# Shaping a nanobody against a bacterial DUF433 protein

The target is a bacterial DUF433 domain-containing protein, and the sequence used here may be one domain of it. Its site is mostly helical, mixing exposed tyrosines and small hydrophobic side chains with glutamines and glutamates.

Target sequence: MTTTIDIGTLIVKTPDTCGGRPRIANRRLSVQQIAVLYTREKLSPEEIKEEYDGLTLAEVHAALAYYYANTEQIETYLAQEKAEYDRAVAEYRKNQQL

Starting nanobody: EVQLVESGGGLVKPGGSLRLSCAASGFSIDFLTLAWFRQAPGKEREFVSAIDIYGRAQYADSVKGRFTISRDNAKNSLYLQMNSLRAEDTAVYYCAAKWGNSDDVDESYFQVWGQGTLVTVSS

A model of the two together, with the target as the first chain:
Amino acid sequence: MTTTIDIGTLIVKTPDTCGGRPRIANRRLSVQQIAVLYTREKLSPEEIKEEYDGLTLAEVHAALAYYYANTEQIETYLAQEKAEYDRAVAEYRKNQQL
Amino acid sequence: EVQLVESGGGLVKPGGSLRLSCAASGFSIDFLTLAWFRQAPGKEREFVSAIDIYGRAQYADSVKGRFTISRDNAKNSLYLQMNSLRAEDTAVYYCAAKWGNSDDVDESYFQVWGQGTLVTVSS
């Protein structure tokens, strides 16, 4: 029996959580959310850890490692979220003109 | 259909509590800053509270300590718990959304608005 944490288990994808996007295992915190905190909001890994009760530095660093290993994919997800929202805003504005 | 729909308004006595809900349809709230604004009769709409995409809250000074904003991304919803209500809290309450994370709560930056729910605080 291993007592060592397999760091590969810290990040998971499941269809029913976060839209199937990469996330911390056992919580609804996505890699892309952690990436925005680190790269755009400029929070340190310790500051990120402190924003979420029970989050570990290992989980934060696993998410950041995942992001940097898969930067194009994660940035594509962020761009898709923006594009979908922009389409929704355009639809909302059309409905306000009726 | 793309919309925000508020509910939970009503008549309440001073010192009472209400919980407002705002459900989003047709888009995800995951990467949106969300806010509550209110408008009393004859007054300009004013900021009440905002919550960013990471759950950090801002409050107008007049509601600090009495109101609590929260979000539930799994339910695509925003909430406002209002405690220790006062007559001056009487207003139509609107939820609103904008893209991204910003501490600027000027109403002109909010892109999608609900139609409002009336809260009346009266003896």

Numbering runs sequentially along each chain, without an antibody scheme. All structures and outcomes come from comparing computed models, not from measurements.

At the start, the binder's CDR1 loop sets Phe31 among target Gln32, Gln33, Leu78 and Glu81, while CDR2 reaches target Leu37 and Glu51. CDR3 follows the target helix bearing Tyr85 and Tyr92. Every mutation is in the binder, and each mutant is built on and compared with the reference, the best design so far.

## Around target Tyr85

The first mutant, Leu32Tyr, changes a CDR1 leucine that rests against target Tyr85. The predicted verdict is that binding is greatly worsened, so the starting design remains the reference. No reliable bound arrangement emerges. Perhaps the space beside the target ring cannot take a longer, more rigid side chain.

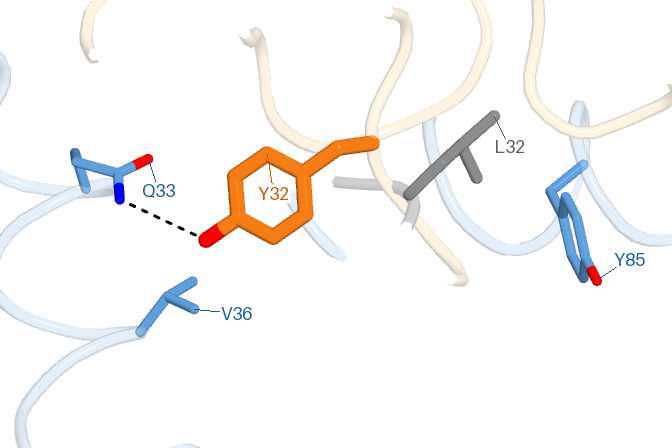
Leu32Tyr near target Gln33, Val36 and Tyr85, with the old side chain gray, the new one orange and target residues blue. Dashes in these pictures mark polar contacts in a single prediction; the text counts only contacts that most of the models share.

Gln111Glu alters a CDR3 glutamine that hydrogen-bonds to target Tyr85 and lies against both that ring and target Val89. Its computed effect on binding is an improvement, and this mutant becomes the reference. Glutamate has nearly the same shape and keeps the same contacts. Its charge may strengthen the hydrogen bond or complement nearby target Arg93.

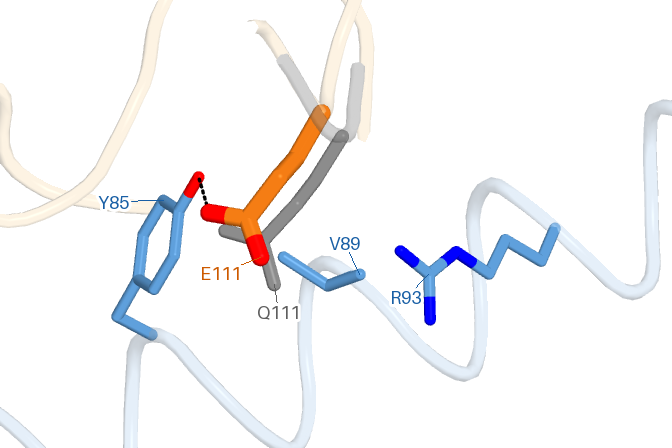
Gln111Glu beside target Tyr85, Val89 and Arg93.

## Between the target's glutamates and its tyrosine-bearing helix

Arg56Leu, Trp99Phe and Asn101Asp come together. In the binder, CDR2 Arg56 forms a salt bridge with target Glu51, CDR3 Trp99 covers target Glu81, Lys82 and Tyr85, and CDR3 Asn101 meets target Glu41. Compared with the reference, the trio produces looser predicted binding and is dropped. The binder shifts, its positions 56 and 101 lose steady contact, and its Phe31 leaves target Gln32, Gln33 and Val36. Removing a positive charge and adding a negative one probably suits this acidic surface poorly.

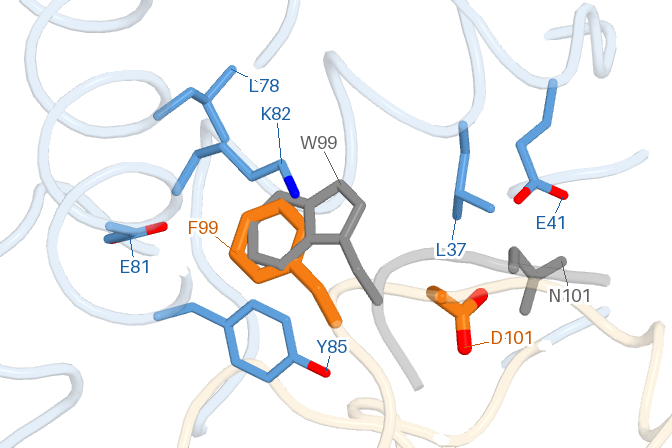
Trp99Phe and Asn101Asp with target Leu37, Glu41, Glu81, Lys82 and Tyr85.

Leu32Tyr, Arg56His and Val112Tyr replace residues that touch target Tyr85, Glu51 and Tyr92, respectively. Predicted affinity is flagged as sharply down, and the reference stands. The binder cannot be placed with confidence. Leu32Tyr does this alone, so little can be learned about its companions.

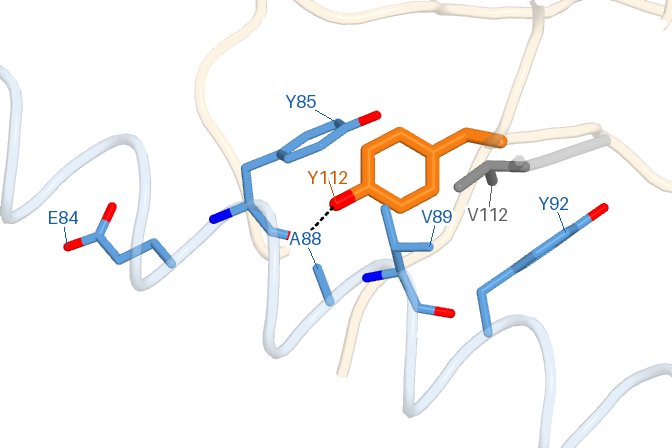
Val112Tyr near target Tyr85, Ala88, Val89 and Tyr92.

Within CDR3, Lys98Arg changes a residue that only grazes target Tyr85, Trp99Phe shrinks the ring over target Glu81, Lys82 and Tyr85, and Asn101Ser shortens the partner of target Glu41. The expected effect on affinity is detrimental, and none is kept. Phenylalanine retains the tryptophan's partners, but serine hardly reaches target Glu41. The smaller side chains may fill the interface less well.

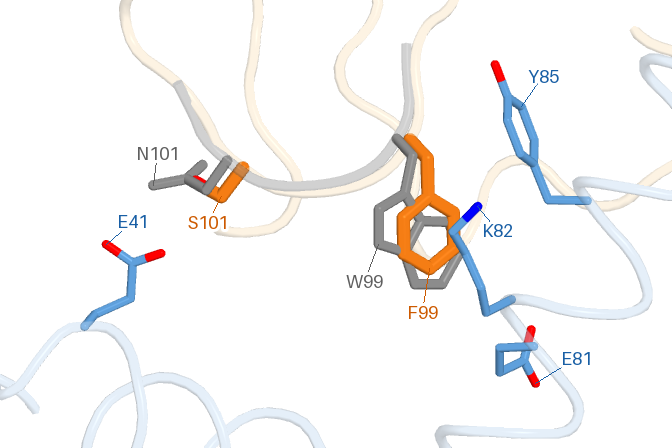
Trp99Phe and Asn101Ser with target Glu41, Glu81, Lys82 and Tyr85.

Lys98Arg and Asn101Ser return with Glu111His, which replaces the hydrogen-bond partner of target Tyr85. The modelled verdict is worsened binding, leaving the reference in place. Histidine touches target Val89 but loses Tyr85, and serine again only brushes target Glu41. Either loss could contribute.

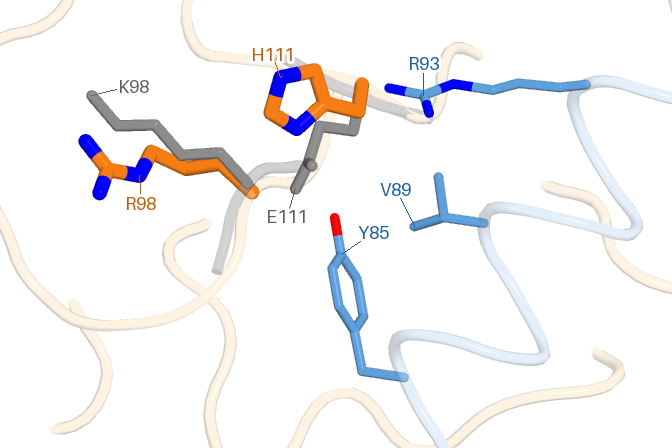
Glu111His and Lys98Arg near target Tyr85, Val89 and Arg93.

Lys98Arg now appears alone, at the fringe of target Tyr85. Judged against the reference, its predicted effect on binding is neutral, and lysine stays. Arginine keeps the charge and the marginal contact, which suggests that the other mutations account for the preceding two declines.

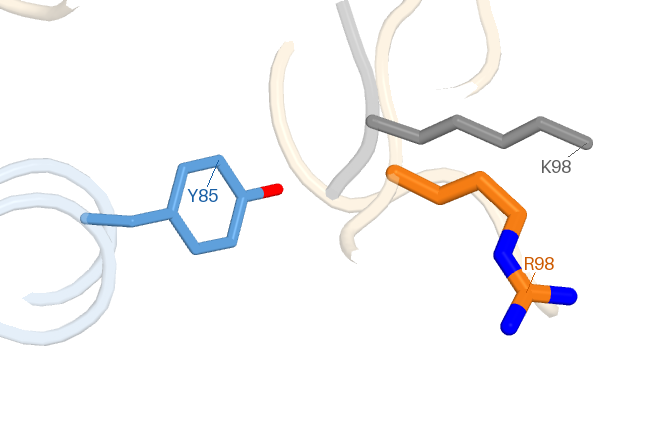
Lys98Arg beside target Tyr85.

Ile53Val trims a CDR2 residue in glancing contact with target Gln33 and Val36. It produces roughly equivalent predicted binding and is not adopted. Valine makes no lasting contact, so the lost methyl group apparently does little in this arrangement.

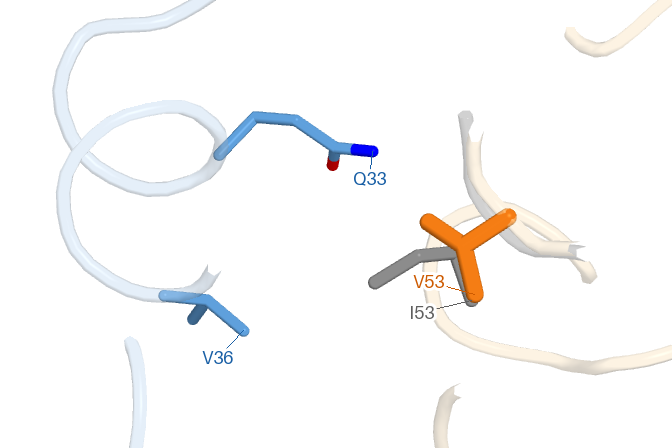
Ile53Val near target Gln33 and Val36.

## The CDR1 contact patch and the end of CDR3

Asp30Arg, Phe31Tyr and Trp99Phe span two loops. Binder Asp30 skims target Gln33, binder Phe31 nestles among target Gln32, Gln33, Val36, Leu78 and Glu81, and binder Trp99 covers target Glu81, Lys82 and Tyr85. Computed affinity registers a steep fall, and the set is discarded.

The new arginine pairs with target Glu81 but approaches positively charged target Arg21. The tyrosine hydrogen-bonds to target Gln32 while losing Gln33, Val36 and Leu78, and binder Phe99 loses target Glu81. The added polar bonds seem a poor exchange for charge repulsion and lost packing.

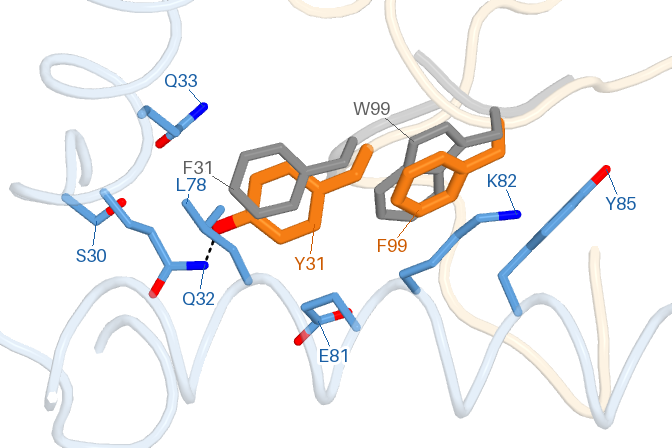
Phe31Tyr and Trp99Phe with target Gln32, Gln33, Leu78, Glu81 and Tyr85.

Asn101Asp, Glu111Arg and Val112Ile alter the CDR3 contacts with target Glu41, Tyr85 and Tyr92, respectively. The effect on modelled affinity is detrimental, so the reference holds. Isoleucine spreads across target Ala88, Val89 and Tyr92. However, aspartate faces the like charge of target Glu41, and arginine loses the hydrogen bond to target Tyr85, plausibly outweighing that extra packing.

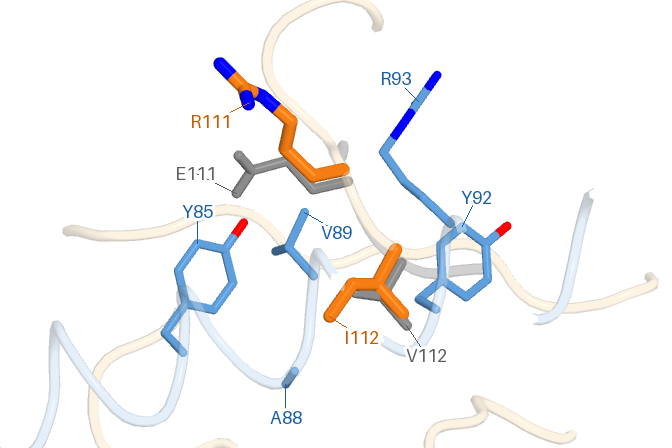
Glu111Arg and Val112Ile with target Tyr85, Ala88, Val89, Tyr92 and Arg93.

Glu111Arg alone reverses the charge next to target Tyr85 and Val89. The predicted verdict is much worse binding, and glutamate stays. No dependable complex forms in the model. Losing a hydrogen-bond acceptor and repelling target Arg93 are possible causes, though it is unclear why the same mutation costs less in the preceding combination.

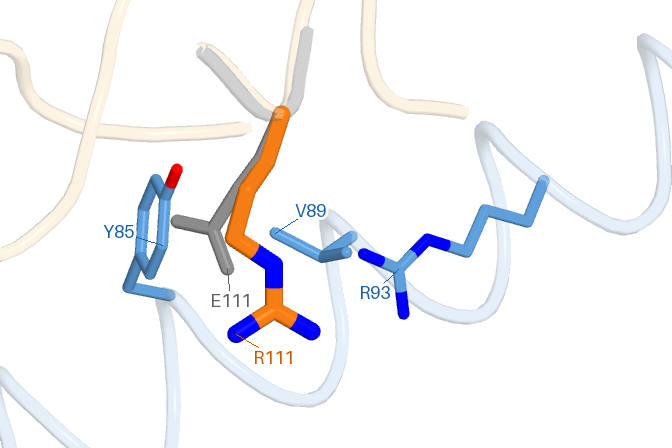
Glu111Arg laid onto the earlier design's pose, with target Tyr85, Val89 and Arg93.

Phe27Trp, Asp30Gly and Phe31Ser rework CDR1, where the old residues respectively touch target Ala88, skim target Gln33 and fill the patch around target Val36 and Leu78. Their expected effect on binding is a large reduction, and all are dropped. The binder's placement is too uncertain to read contacts. Removing the ring of binder Phe31 is a plausible cause, but a bulkier tryptophan or a more flexible loop could also matter.

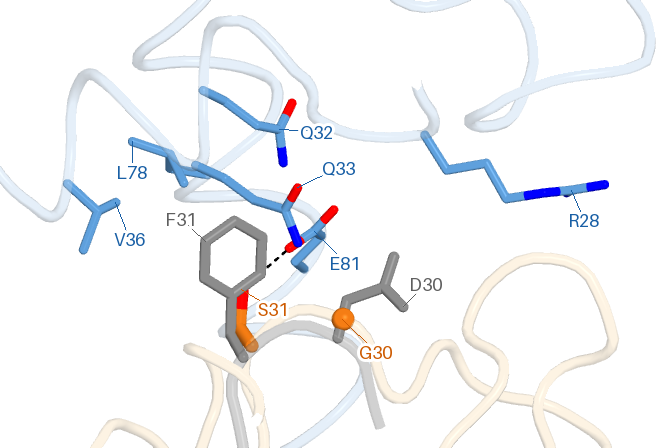
Phe31Ser and Asp30Gly near target Arg28, Gln32, Gln33, Val36 and Leu78.

## CDR2 and the surface around target Glu51

Tyr54Pro and Gly55Lys arrive with Lys98Arg. Binder Tyr54 lies across target Leu37, Leu43, Glu51 and Tyr52, while binder Gly55 has no stable partner and binder Lys98 grazes target Tyr85. The combination produces tighter predicted binding, and all three mutations enter the reference.

Proline keeps the tyrosine's partners except target Leu43, and the new lysine lightly touches target Glu51. Since Lys98Arg alone is neutral, the CDR2 pair is the likelier source of the gain. Proline may stiffen the loop while lysine brings positive charge toward an acidic patch.

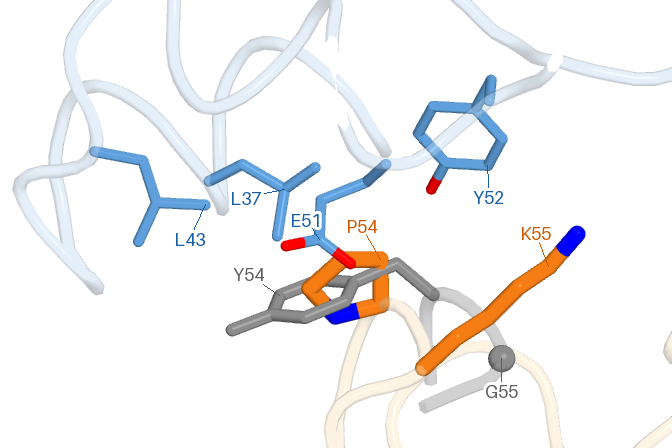
Tyr54Pro and Gly55Lys with target Leu37, Leu43, Glu51 and Tyr52.

Pro54Phe puts an aromatic ring where proline meets target Leu37, Glu51 and Tyr52. Predicted affinity is flagged as down, so proline remains. Phenylalanine gains target Glu41 and Leu43 but gives up Tyr52. With the earlier tyrosine in mind, this suggests that loop shape matters more here than side-chain reach.

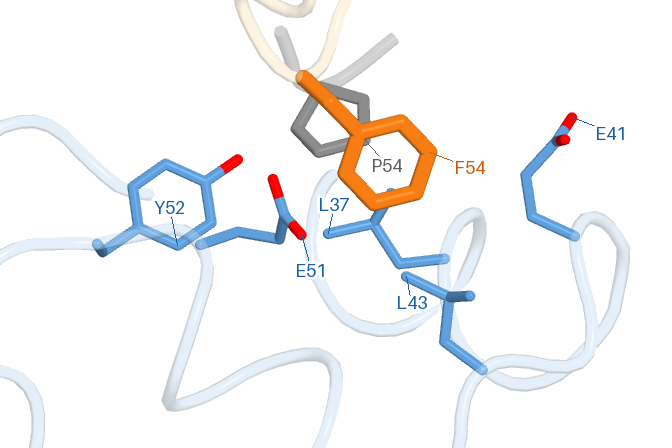
Pro54Phe among target Leu37, Glu41, Leu43, Glu51 and Tyr52.

Pro54Tyr, Trp99Phe and Asn101Ser replace that same proline, the tryptophan on target Tyr85, and an asparagine now hydrogen-bonded to target Glu41. The computed effect on affinity is strongly detrimental, and the reference is unchanged. Tyrosine holds only target Leu37, serine loses the hydrogen bond, and phenylalanine keeps the tryptophan's partners. CDR1 also loses some packing, so several small defects may add up.

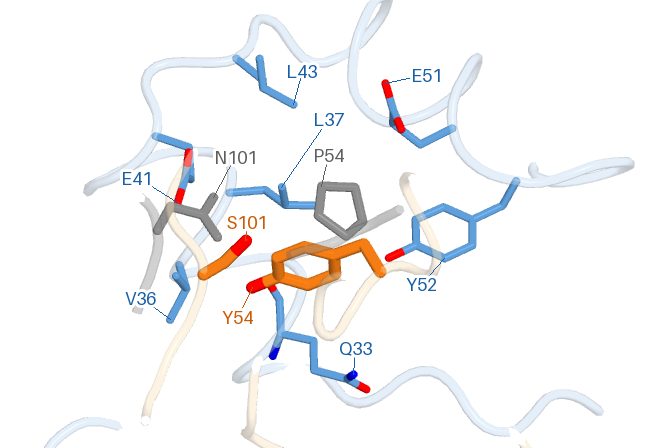
Pro54Tyr and Asn101Ser with target Leu37, Glu41, Glu51 and Tyr52.

Pro54Tyr and Trp99Phe next join Asp30Arg, whose aspartate now forms a salt bridge with target Arg28. The verdict is that modelled binding is greatly worsened, and none is retained. Arginine again reaches target Glu81 while nearing target Arg21, and tyrosine again keeps only target Leu37. Repulsion and poorer CDR2 seating may both contribute. Binder Glu111 gains a salt bridge to target Arg93, as in every Trp99Phe mutant so far, showing that one attractive contact need not mean a better design.

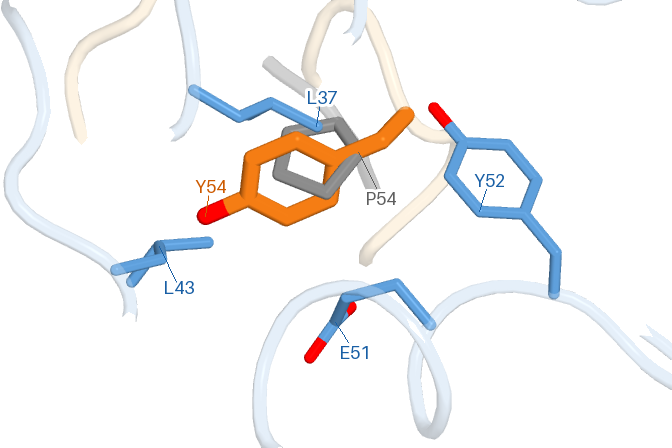
Pro54Tyr near target Leu37, Leu43, Glu51 and Tyr52.

## Where CDR2 and CDR3 share the site

Arg56Glu, Ala97Trp and Glu111Met are combined. Binder Arg56 now only skirts target Leu43 and Glu51, binder Ala97 scarcely meets target Tyr85, and binder Glu111 hydrogen-bonds to that tyrosine. The predicted effect on binding is a severe reduction, so the reference stands. Without a trustworthy pose the cause stays open: an acid facing acids, crowding by tryptophan and a lost hydrogen bond are all candidates.

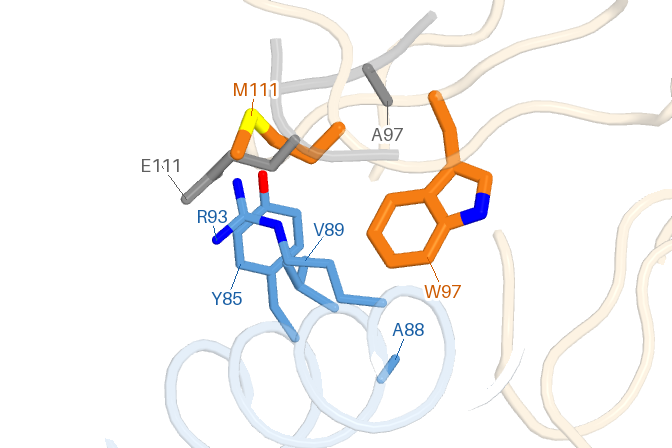
Glu111Met and Ala97Trp near target Tyr85, Ala88, Val89 and Arg93.

Asn101Tyr enlarges the CDR3 residue that hydrogen-bonds to target Glu41. Compared with the reference, it produces tighter computed binding and is carried forward. Tyrosine lies against target Val36 and Glu41 and hydrogen-bonds to target Gln33, so its ring and hydroxyl both appear useful on this mixed surface.

Elsewhere, binder Ile53 settles onto target Leu37 and Glu51, and binder Lys55 bonds to the backbone of target Glu50. These gains seem to outweigh losing the links from binder Asp30 to target Arg28 and from binder Pro54 to target Leu37.

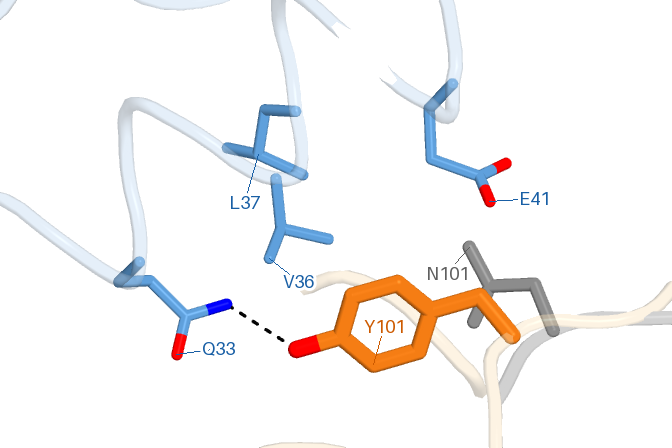
Asn101Tyr with target Gln33, Val36, Leu37 and Glu41.

Phe31Trp, Ile53Thr and Lys55Phe change the ring beside target Val36 and Leu78, the isoleucine on target Leu37 and Glu51, and a lysine that hydrogen-bonds to target Glu50 and forms a salt bridge with target Asp53. Expected affinity comes out far lower, and the mutant is set aside. Tryptophan preserves the old ring's partners, while threonine keeps only target Leu37. Binder Phe55 covers target Leu37, Leu43, Glu51 and Tyr52, and binder Pro54 loses the latter two. Trading polar bonds for bulk probably unsettles CDR2, although no mutation is isolated.

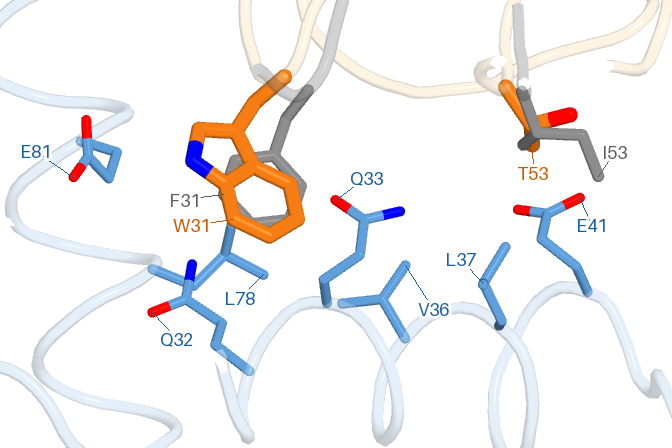
Phe31Trp and Ile53Thr with target Gln32, Gln33, Val36, Leu37 and Leu78.

## The interface as a whole

The best design carries Tyr54Pro, Gly55Lys, Lys98Arg, Asn101Tyr and Gln111Glu. It is predicted to bind far better than the starting nanobody, with a confidently modelled interface.

Final nanobody: EVQLVESGGGLVKPGGSLRLSCAASGFSIDFLTLAWFRQAPGKEREFVSAIDIPKRAQYADSVKGRFTISRDNAKNSLYLQMNSLRAEDTAVYYCAARWGYSDDVDESYFEVWGQGTLVTVSS

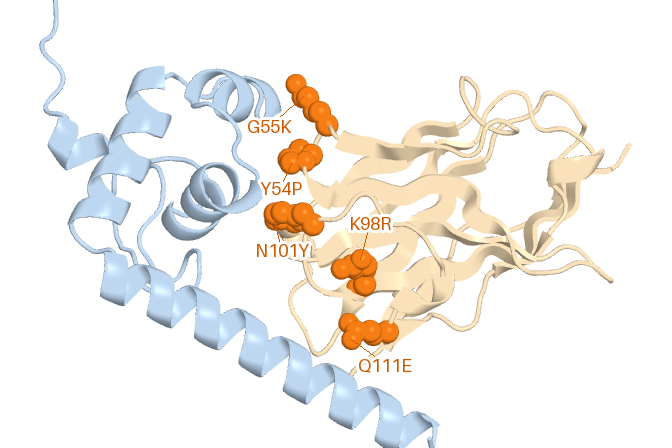
The whole final complex, with the target pale blue, the binder pale orange and side chains that differ from the start as orange spheres.

Along the target helix bearing Tyr85, the predictions favor a binder with glutamate at 111 to accept a hydrogen bond and leucine at 32 to pack beside the ring. Binder Trp99 looks worth keeping, although its replacement is never tested alone. Binder Val2, Phe27, Val112 and Trp113 extend this face over target Ala88 and Tyr92.

Around target Gln33 and Val36, the models favor aromatic binder residues, with phenylalanine at 31 and tyrosine at 101. Toward the target's acidic stretch from Glu50 to Asp53, they favor compact binder Pro54 followed by positive Lys55, supported by hydrophobic Ile53. Binder Arg56 supplies a salt bridge to target Glu41.

The clearest things to avoid in the binder are tyrosine at 32, arginine at 111 and phenylalanine in place of Pro54. Combined mutants also argue, less directly, against arginine at 30, serine or aspartate at 101, and removing positive charge from CDR2.